The target is the immunity protein YwqK of Bacillus subtilis: MENEYDMKSIKEKGVDFEDLWFSSVSDEILDNPEDENGQPFTGLAYELYPNGQIIYFTKYKNGLAHGLTCEFYENGNKKSEKEYRYGQLHGISIIWFENGRKKSEQQYEHSILISEKNWDEEGNLLNKYEIDTDSPHFEILESRRETHINLGRE

The starting binder is a nanobody: QVQLQESGGGLVQAGGSLRLSCTTSGFTFFSYTESWFRQAPGEEREFVGAINWDDGSTDYADSVKGRFTISRDNAKNTFYLQMNSLKTEDTAVYYCAKSLGLSIGRLRPRNVYWGQGTQVTVSS

This is the structural model for those sequences.
Amino acid sequence: MENEYDMKSIKEKGVDFEDLWFSSVSDEILDNPEDENGQPFTGLAYELYPNGQIIYFTKYKNGLAHGLTCEFYENGNKKSEKEYRYGQLHGISIIWFENGRKKSEQQYEHSILISEKNWDEEGNLLNKYEIDTDSPHFEILESRRETHINLGRE
Amino acid sequence: QVQLQESGGGLVQAGGSLRLSCTTSGFTFFSYTESWFRQAPGEEREFVGAINWDDGSTDYADSVKGRFTISRDNAKNTFYLQMNSLKTEDTAVYYCAKSLGLSIGRLRPRNVYWGQGTQVTVSS
């Protein structure tokens, strides 16, 4: 039995992303075409490799990625795990090499990279990054924080 | 309103270089695959290259590998196509695109936001 990500359960409970629709005015995903009263999708969506294995799945809330997104190599090994809120990377993102070793560990807030560590395939640390509070990226982060507060999104 | 707008097209001599820009607005979701396509007269639209937002991985059509590079500037909501060593065969209308899928080059056009296109003409 699969551990946290039961592939059979994902296919049974989720919706193939090819069956979802784009909004014409926003980046919200709809459960039906917009001119057929499509509503913002809430649920699990996935895409498949030609061999039927899952490429990724994403949790959606009201048309936006919200919660966990997991990506897989074609052999079924985990490629990434990412946390989203209101369509933006928010929280921890982990990326692995196909050999199962950690490639990158990132922390995001409103899709702005806060910190990052990167490794090579042998497990040697290549570099580290931490956002500079005097940087233009931090100014954008502050602007996005305010936008989300104004939208009532904590 | 979600929008993509290309700029930087024009006329250039073979062997030259040109940089295209795609400026986006209205998107709240930065986990997109950002890509470039092109279409010559009488031809079908063809893939040029793409960059994945989350790990920066790239893929290019064989015809442009080593000559074209995709990059991005998240602060400006802009991504780029740097075209070097241009050939007359590169003459086409170039389109930028964003898709919500995480896999480069796997999505069908139905779930893709497209720009309006910019003409690149390479003269001999």

The site combines an acidic and aromatic stretch of the target, from Phe17 to Ile29, with strands bearing Glu47, Tyr56, Lys82 and Tyr84 and a loop around Gly87. Numbering is sequential along each chain and follows no antibody scheme. Every structure and every effect on binding described here is predicted by computation, not measured.

## Phe30Gly and Leu102Phe

The first variant combines Phe30Gly in CDR1 with Leu102Phe in CDR3. The starting nanobody cannot be placed reliably on the target, so neither original residue has assignable contacts. The variant is expected to be a comparable binder, and the parent sequence is kept. Its placement is also uncertain, leaving no contacts to interpret.

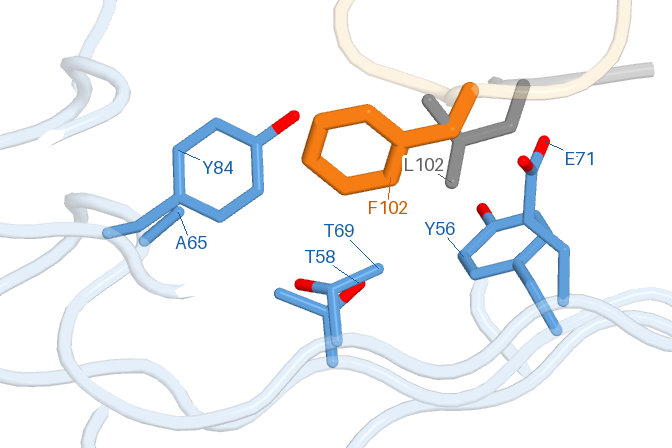
Leu102Phe, with the old side chain in gray, the new in orange, and target residues including Tyr56 and Tyr84 in blue. Each close-up shows one of several predicted models, with close polar atoms joined by dashes; the text follows the consensus of the predictions, so the two can differ.

## Tyr113Trp

Tyr113Trp enlarges a CDR3 aromatic residue whose partners are likewise undefined. Neither a stronger nor a weaker binder is expected, and the substitution is dropped. The larger ring does not settle the nanobody's orientation.

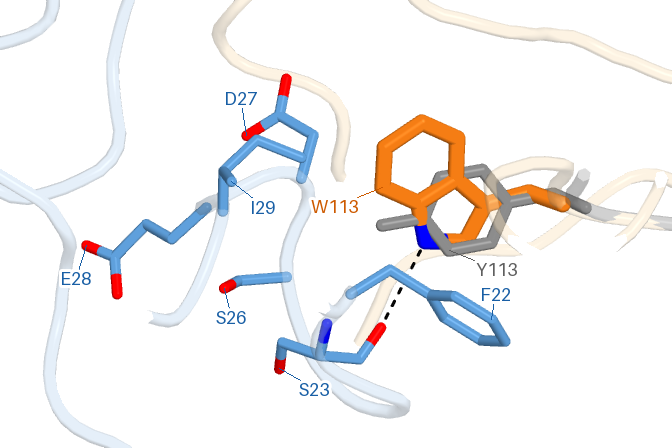
Tyr113Trp with target residues Phe22, Ser26 and Asp27.

## Gly101Ser and Asn111Phe

Gly101Ser and Asn111Phe alter two more CDR3 residues without established contacts. This variant is expected to be a stronger binder and becomes the parent sequence. The nanobody now adopts a defined position, with Phe111 against the target's Phe17, Leu20 and Phe22, while Ser101 only grazes target Glu47 and Tyr56. Burial of the hydrophobic patch is a plausible cause, although neither substitution is tested alone.

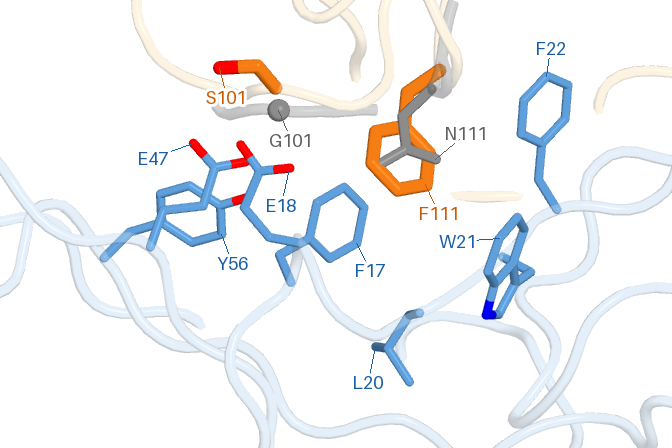
Asn111Phe and Gly101Ser with target residues Phe17, Leu20, Phe22, Glu47 and Tyr56.

## Tyr32His

Tyr32His replaces a CDR1 residue in marginal contact with target Asp27. The result is expected to be a similar binder, so the parent stands. His32 hydrogen-bonds to target Lys82 and Tyr84, but the loss of bonds elsewhere to target Val25 and Asp27 may cancel that gain.

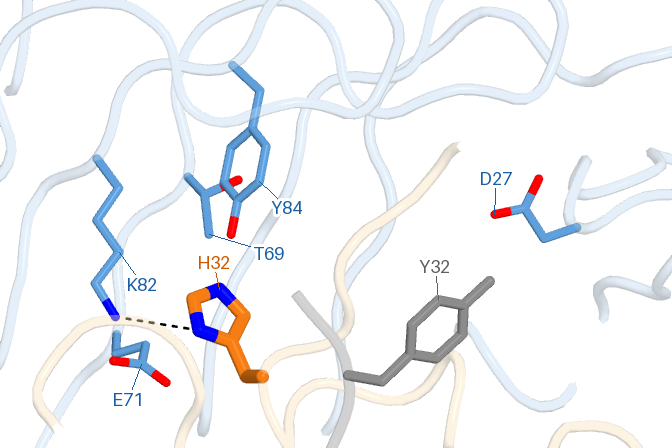
Tyr32His with target residues Asp27, Lys82 and Tyr84.

## Leu102Phe and Val112Ala

Leu102Phe is now paired with Val112Ala. In the parent, Leu102 rests on target Tyr56 and Val112 brushes target Phe22. A slightly stronger binder is expected, and both substitutions are carried forward. Phe102 reaches across the target's Tyr56, Thr58, Thr69 and Tyr84, while Ala112 stays peripheral. Broader coverage of the strands may explain the pair's small advantage, despite a lost salt bridge between binder Arg110 and target Glu18.

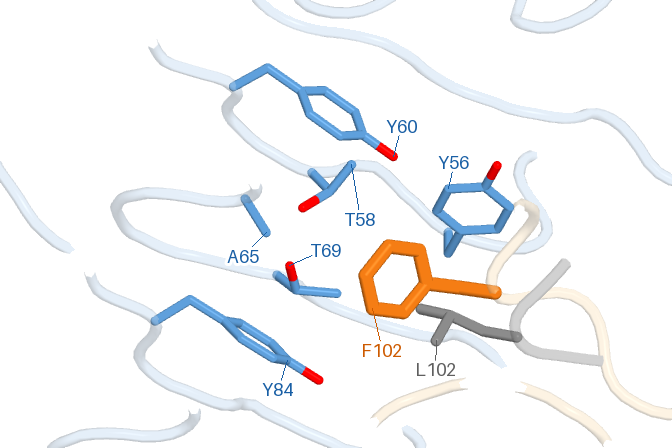
Leu102Phe with target residues Tyr56, Thr58, Thr69 and Tyr84.

## Phe29Tyr

Phe29Tyr adds a hydroxyl to a CDR1 ring lying against target Asp27, Ala65 and Gly87. The variant is expected to be about as strong a binder as its parent and is not retained. Tyr29 gains hydrogen bonds to the target backbone at Gly63 and Ala65, which perhaps only compensate for a lost salt bridge between binder Asp54 and target Lys82.

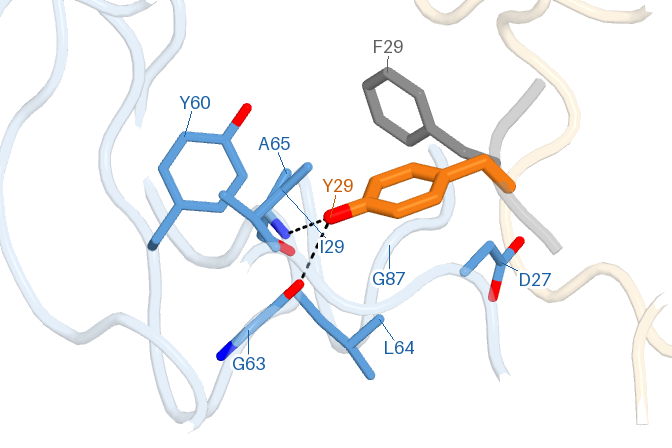
Phe29Tyr with target residues Asp27, Gly63, Ala65 and Gly87.

## Ser101Arg

Ser101Arg puts a long, positive side chain where serine hydrogen-bonds to target Glu47. An equivalent binder is expected, and serine stays. Arg101 forms a salt bridge with Glu47 and lies along target Ile55 and Tyr56. The charge suits this spot, but contacts lost elsewhere with target Val25 and Ile29 may offset it.

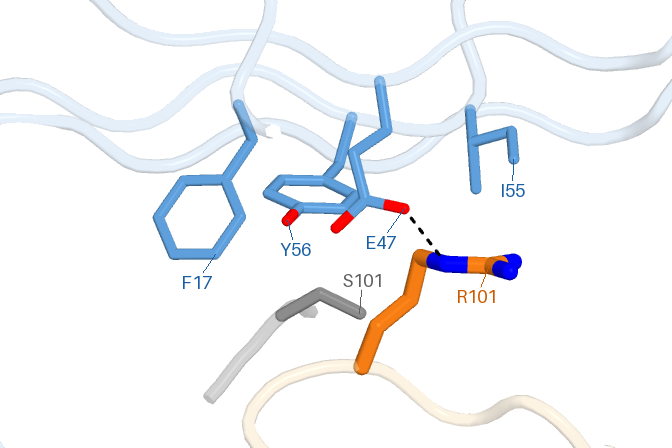
Ser101Arg with target residues Glu47, Ile55 and Tyr56.

## Phe102Leu and Ile104Pro

Phe102Leu replaces the ring spanning target Tyr56, Thr58, Thr69 and Tyr84, and Ile104Pro changes a residue just within reach of target Glu71 and Lys79. The variant is expected to be a weaker binder and is discarded. Leu102 meets target Ile55, Tyr56 and Glu71, while Pro104 has no lasting partner. Lost aromatic packing, a proline-constrained loop, or both could be responsible.

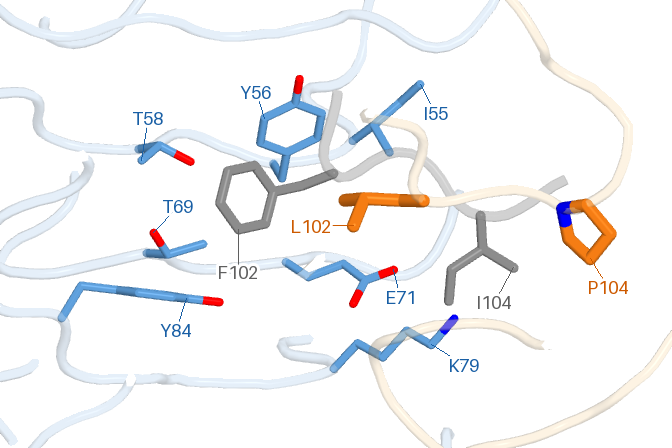
Phe102Leu and Ile104Pro with target residues Ile55, Tyr56, Glu71 and Tyr84.

## Phe27Trp and Phe29Ile

Phe27Trp and Phe29Ile change two CDR1 rings that both touch target Asp27. A far weaker binder is expected, and the parent is kept. The nanobody no longer has a dependable placement, so new contacts cannot be assigned. Disruption of the CDR1 fit around Asp27 is one possible reason.

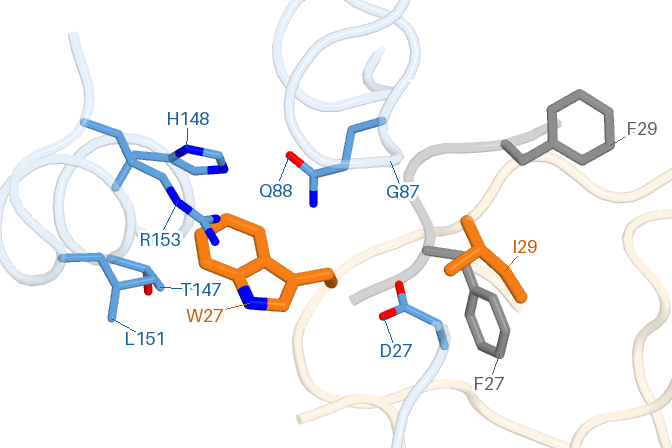
Phe27Trp and Phe29Ile, with the parent superimposed on the variant's pose, and target residues Asp27, Gly87 and Gln88.

## Phe29Ile

Phe29Ile alone removes the ring beside target Asp27, Ala65 and Gly87. This variant is expected to be much the same binder as its parent and is not adopted. Ile29 keeps the backbone hydrogen bond to Asp27 and touches target Leu64 and Gly87. The ring thus seems dispensable, which implicates Phe27Trp, alone or in combination, in the preceding loss.

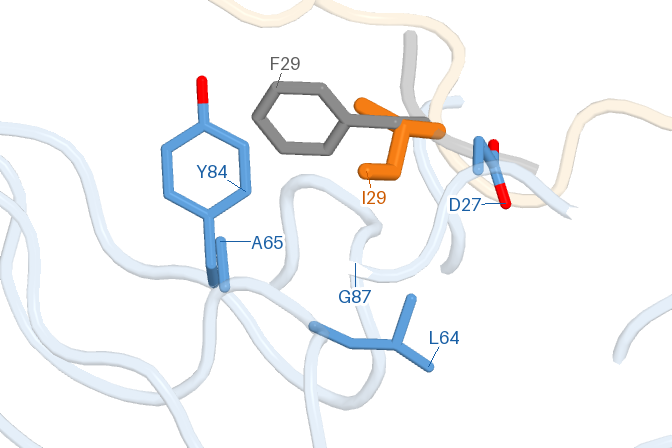
Phe29Ile with target residues Asp27, Leu64 and Gly87.

## Asp55Trp

In CDR2, Asp55Trp replaces an aspartate that forms a salt bridge with target Lys103. The expectation is a stronger binder, and Trp55 enters the parent sequence. Its indole lies on target Tyr56, Glu71 and Lys82, and binder Asp54 no longer sits near the like charge of Glu71, though it loses its salt bridge to Lys82. Added packing and reduced repulsion probably outweigh the lost ion pairs.

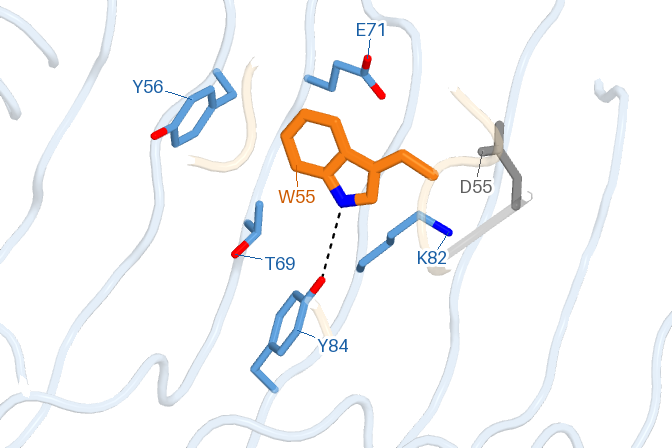
Asp55Trp, with the parent superimposed on the variant's pose, and target residues Tyr56, Glu71 and Lys82.

## Ser103Arg and Arg106Phe

Ser103Arg changes a residue that hydrogen-bonds to target Glu47 and touches Ile55, while Arg106Phe changes one with no stable contact. The variant is expected, with some doubt, to be a weaker binder and is set aside. Arg103 forms a salt bridge with Glu47, and Phe106 meets target Phe17 and Glu18. These contacts do not explain a decline, but a shift in CDR1, where Phe29 loses its backbone bond to target Asp27, might.

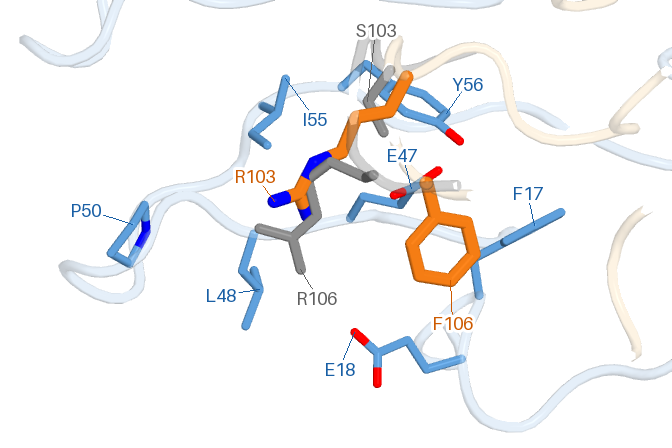
Ser103Arg and Arg106Phe with target residues Phe17, Glu18, Glu47 and Ile55.

## Phe29Thr

Phe29Thr replaces a ring that now rests against target Tyr84 and Gly87. This is expected to yield a stronger binder, and the variant becomes the parent sequence. Thr29 retains the backbone bond to target Asp27 and adds a hydrogen bond to the backbone of Gly87. Since isoleucine and tyrosine make little difference, albeit in an earlier parent, the likely advantage is a hydroxyl on a short side chain.

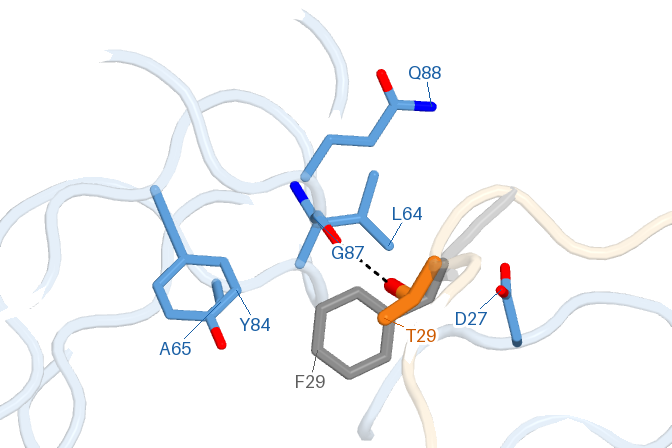
Phe29Thr with target residues Asp27, Tyr84 and Gly87.

## Ser101Tyr

Ser101Tyr enlarges the serine that touches target Phe17 and hydrogen-bonds to Glu47. A weaker binder is expected, so Ser101 remains. Tyr101 contacts both residues but bonds to target Glu18 instead. Because arginine is tolerated here, size alone is an unlikely explanation; the rigid ring or the missing polar link to Glu47 fits better.

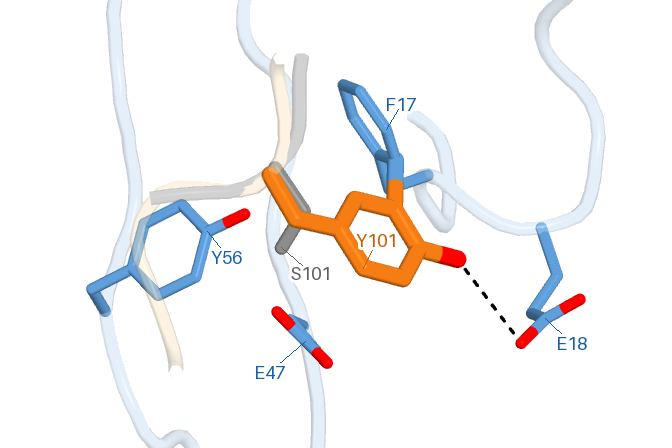
Ser101Tyr with target residues Phe17, Glu18 and Glu47.

## Thr28Asn and Tyr32Arg

Thr28Asn and Tyr32Arg alter two CDR1 residues that hydrogen-bond to target Asp27. The variant is expected to be no stronger or weaker a binder, and the parent is unchanged. Asn28 keeps its links to Asp27 and adds one to target Arg153, whereas Arg32 leaves Asp27 for the backbone of target Gly87. The exchange appears roughly even.

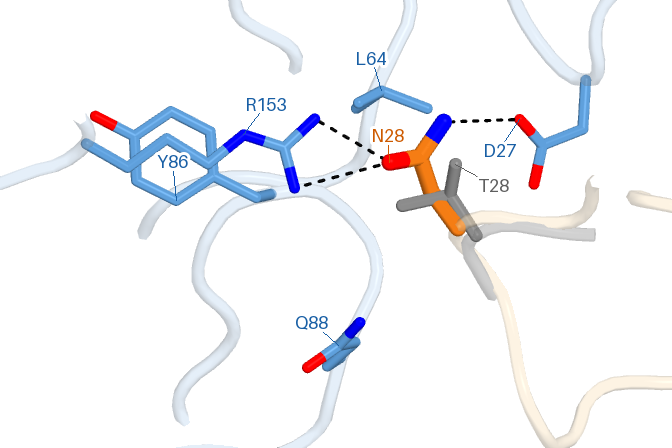
Thr28Asn with target residues Asp27, Gln88 and Arg153.

## The resulting design

The best design carries Phe29Thr, Asp55Trp, Gly101Ser, Leu102Phe, Asn111Phe and Val112Ala: QVQLQESGGGLVQAGGSLRLSCTTSGFTTFSYTESWFRQAPGEEREFVGAINWDWGSTDYADSVKGRFTISRDNAKNTFYLQMNSLKTEDTAVYYCAKSLSFSIGRLRPRFAYWGQGTQVTVSS

It is expected to be a far stronger binder than the starting nanobody, although its interface is modelled with only moderate confidence.

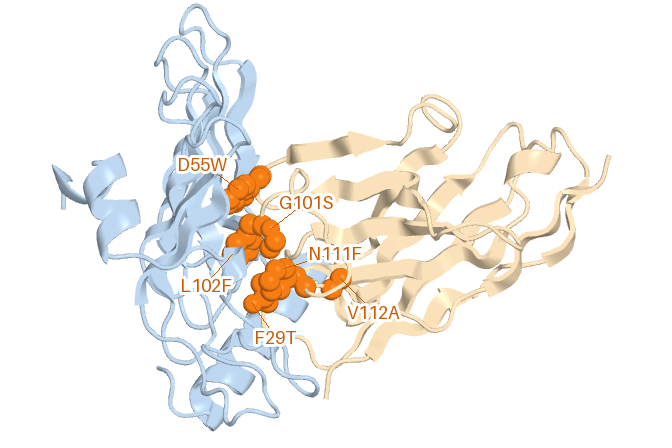
The whole final complex, with the target in pale blue, the binder in pale orange and side chains that differ from the start as orange spheres.

The predictions favor a binder that covers two target surfaces with aromatic side chains: Phe111 on the patch around target Phe17 and Phe22, and Trp55 and Phe102 on the strands around target Tyr56. Of these, only Trp55 is supported by a single substitution. Around target Asp27 and Gly87, they favor hydrogen bonds from CDR1 positions 28, 29 and 32, especially a small hydroxyl-bearing residue at 29. Binder position 101 suits a polar partner for target Glu47, such as serine or arginine, and the CDR3 arginines at 106 and 108 complement target Glu18.

The predictions disfavor tyrosine at 101, Phe27Trp with Phe29Ile, Phe102Leu with Ile104Pro, and probably Ser103Arg with Arg106Phe. They also give little reward to a new hydrogen bond or salt bridge when contacts elsewhere are lost in exchange.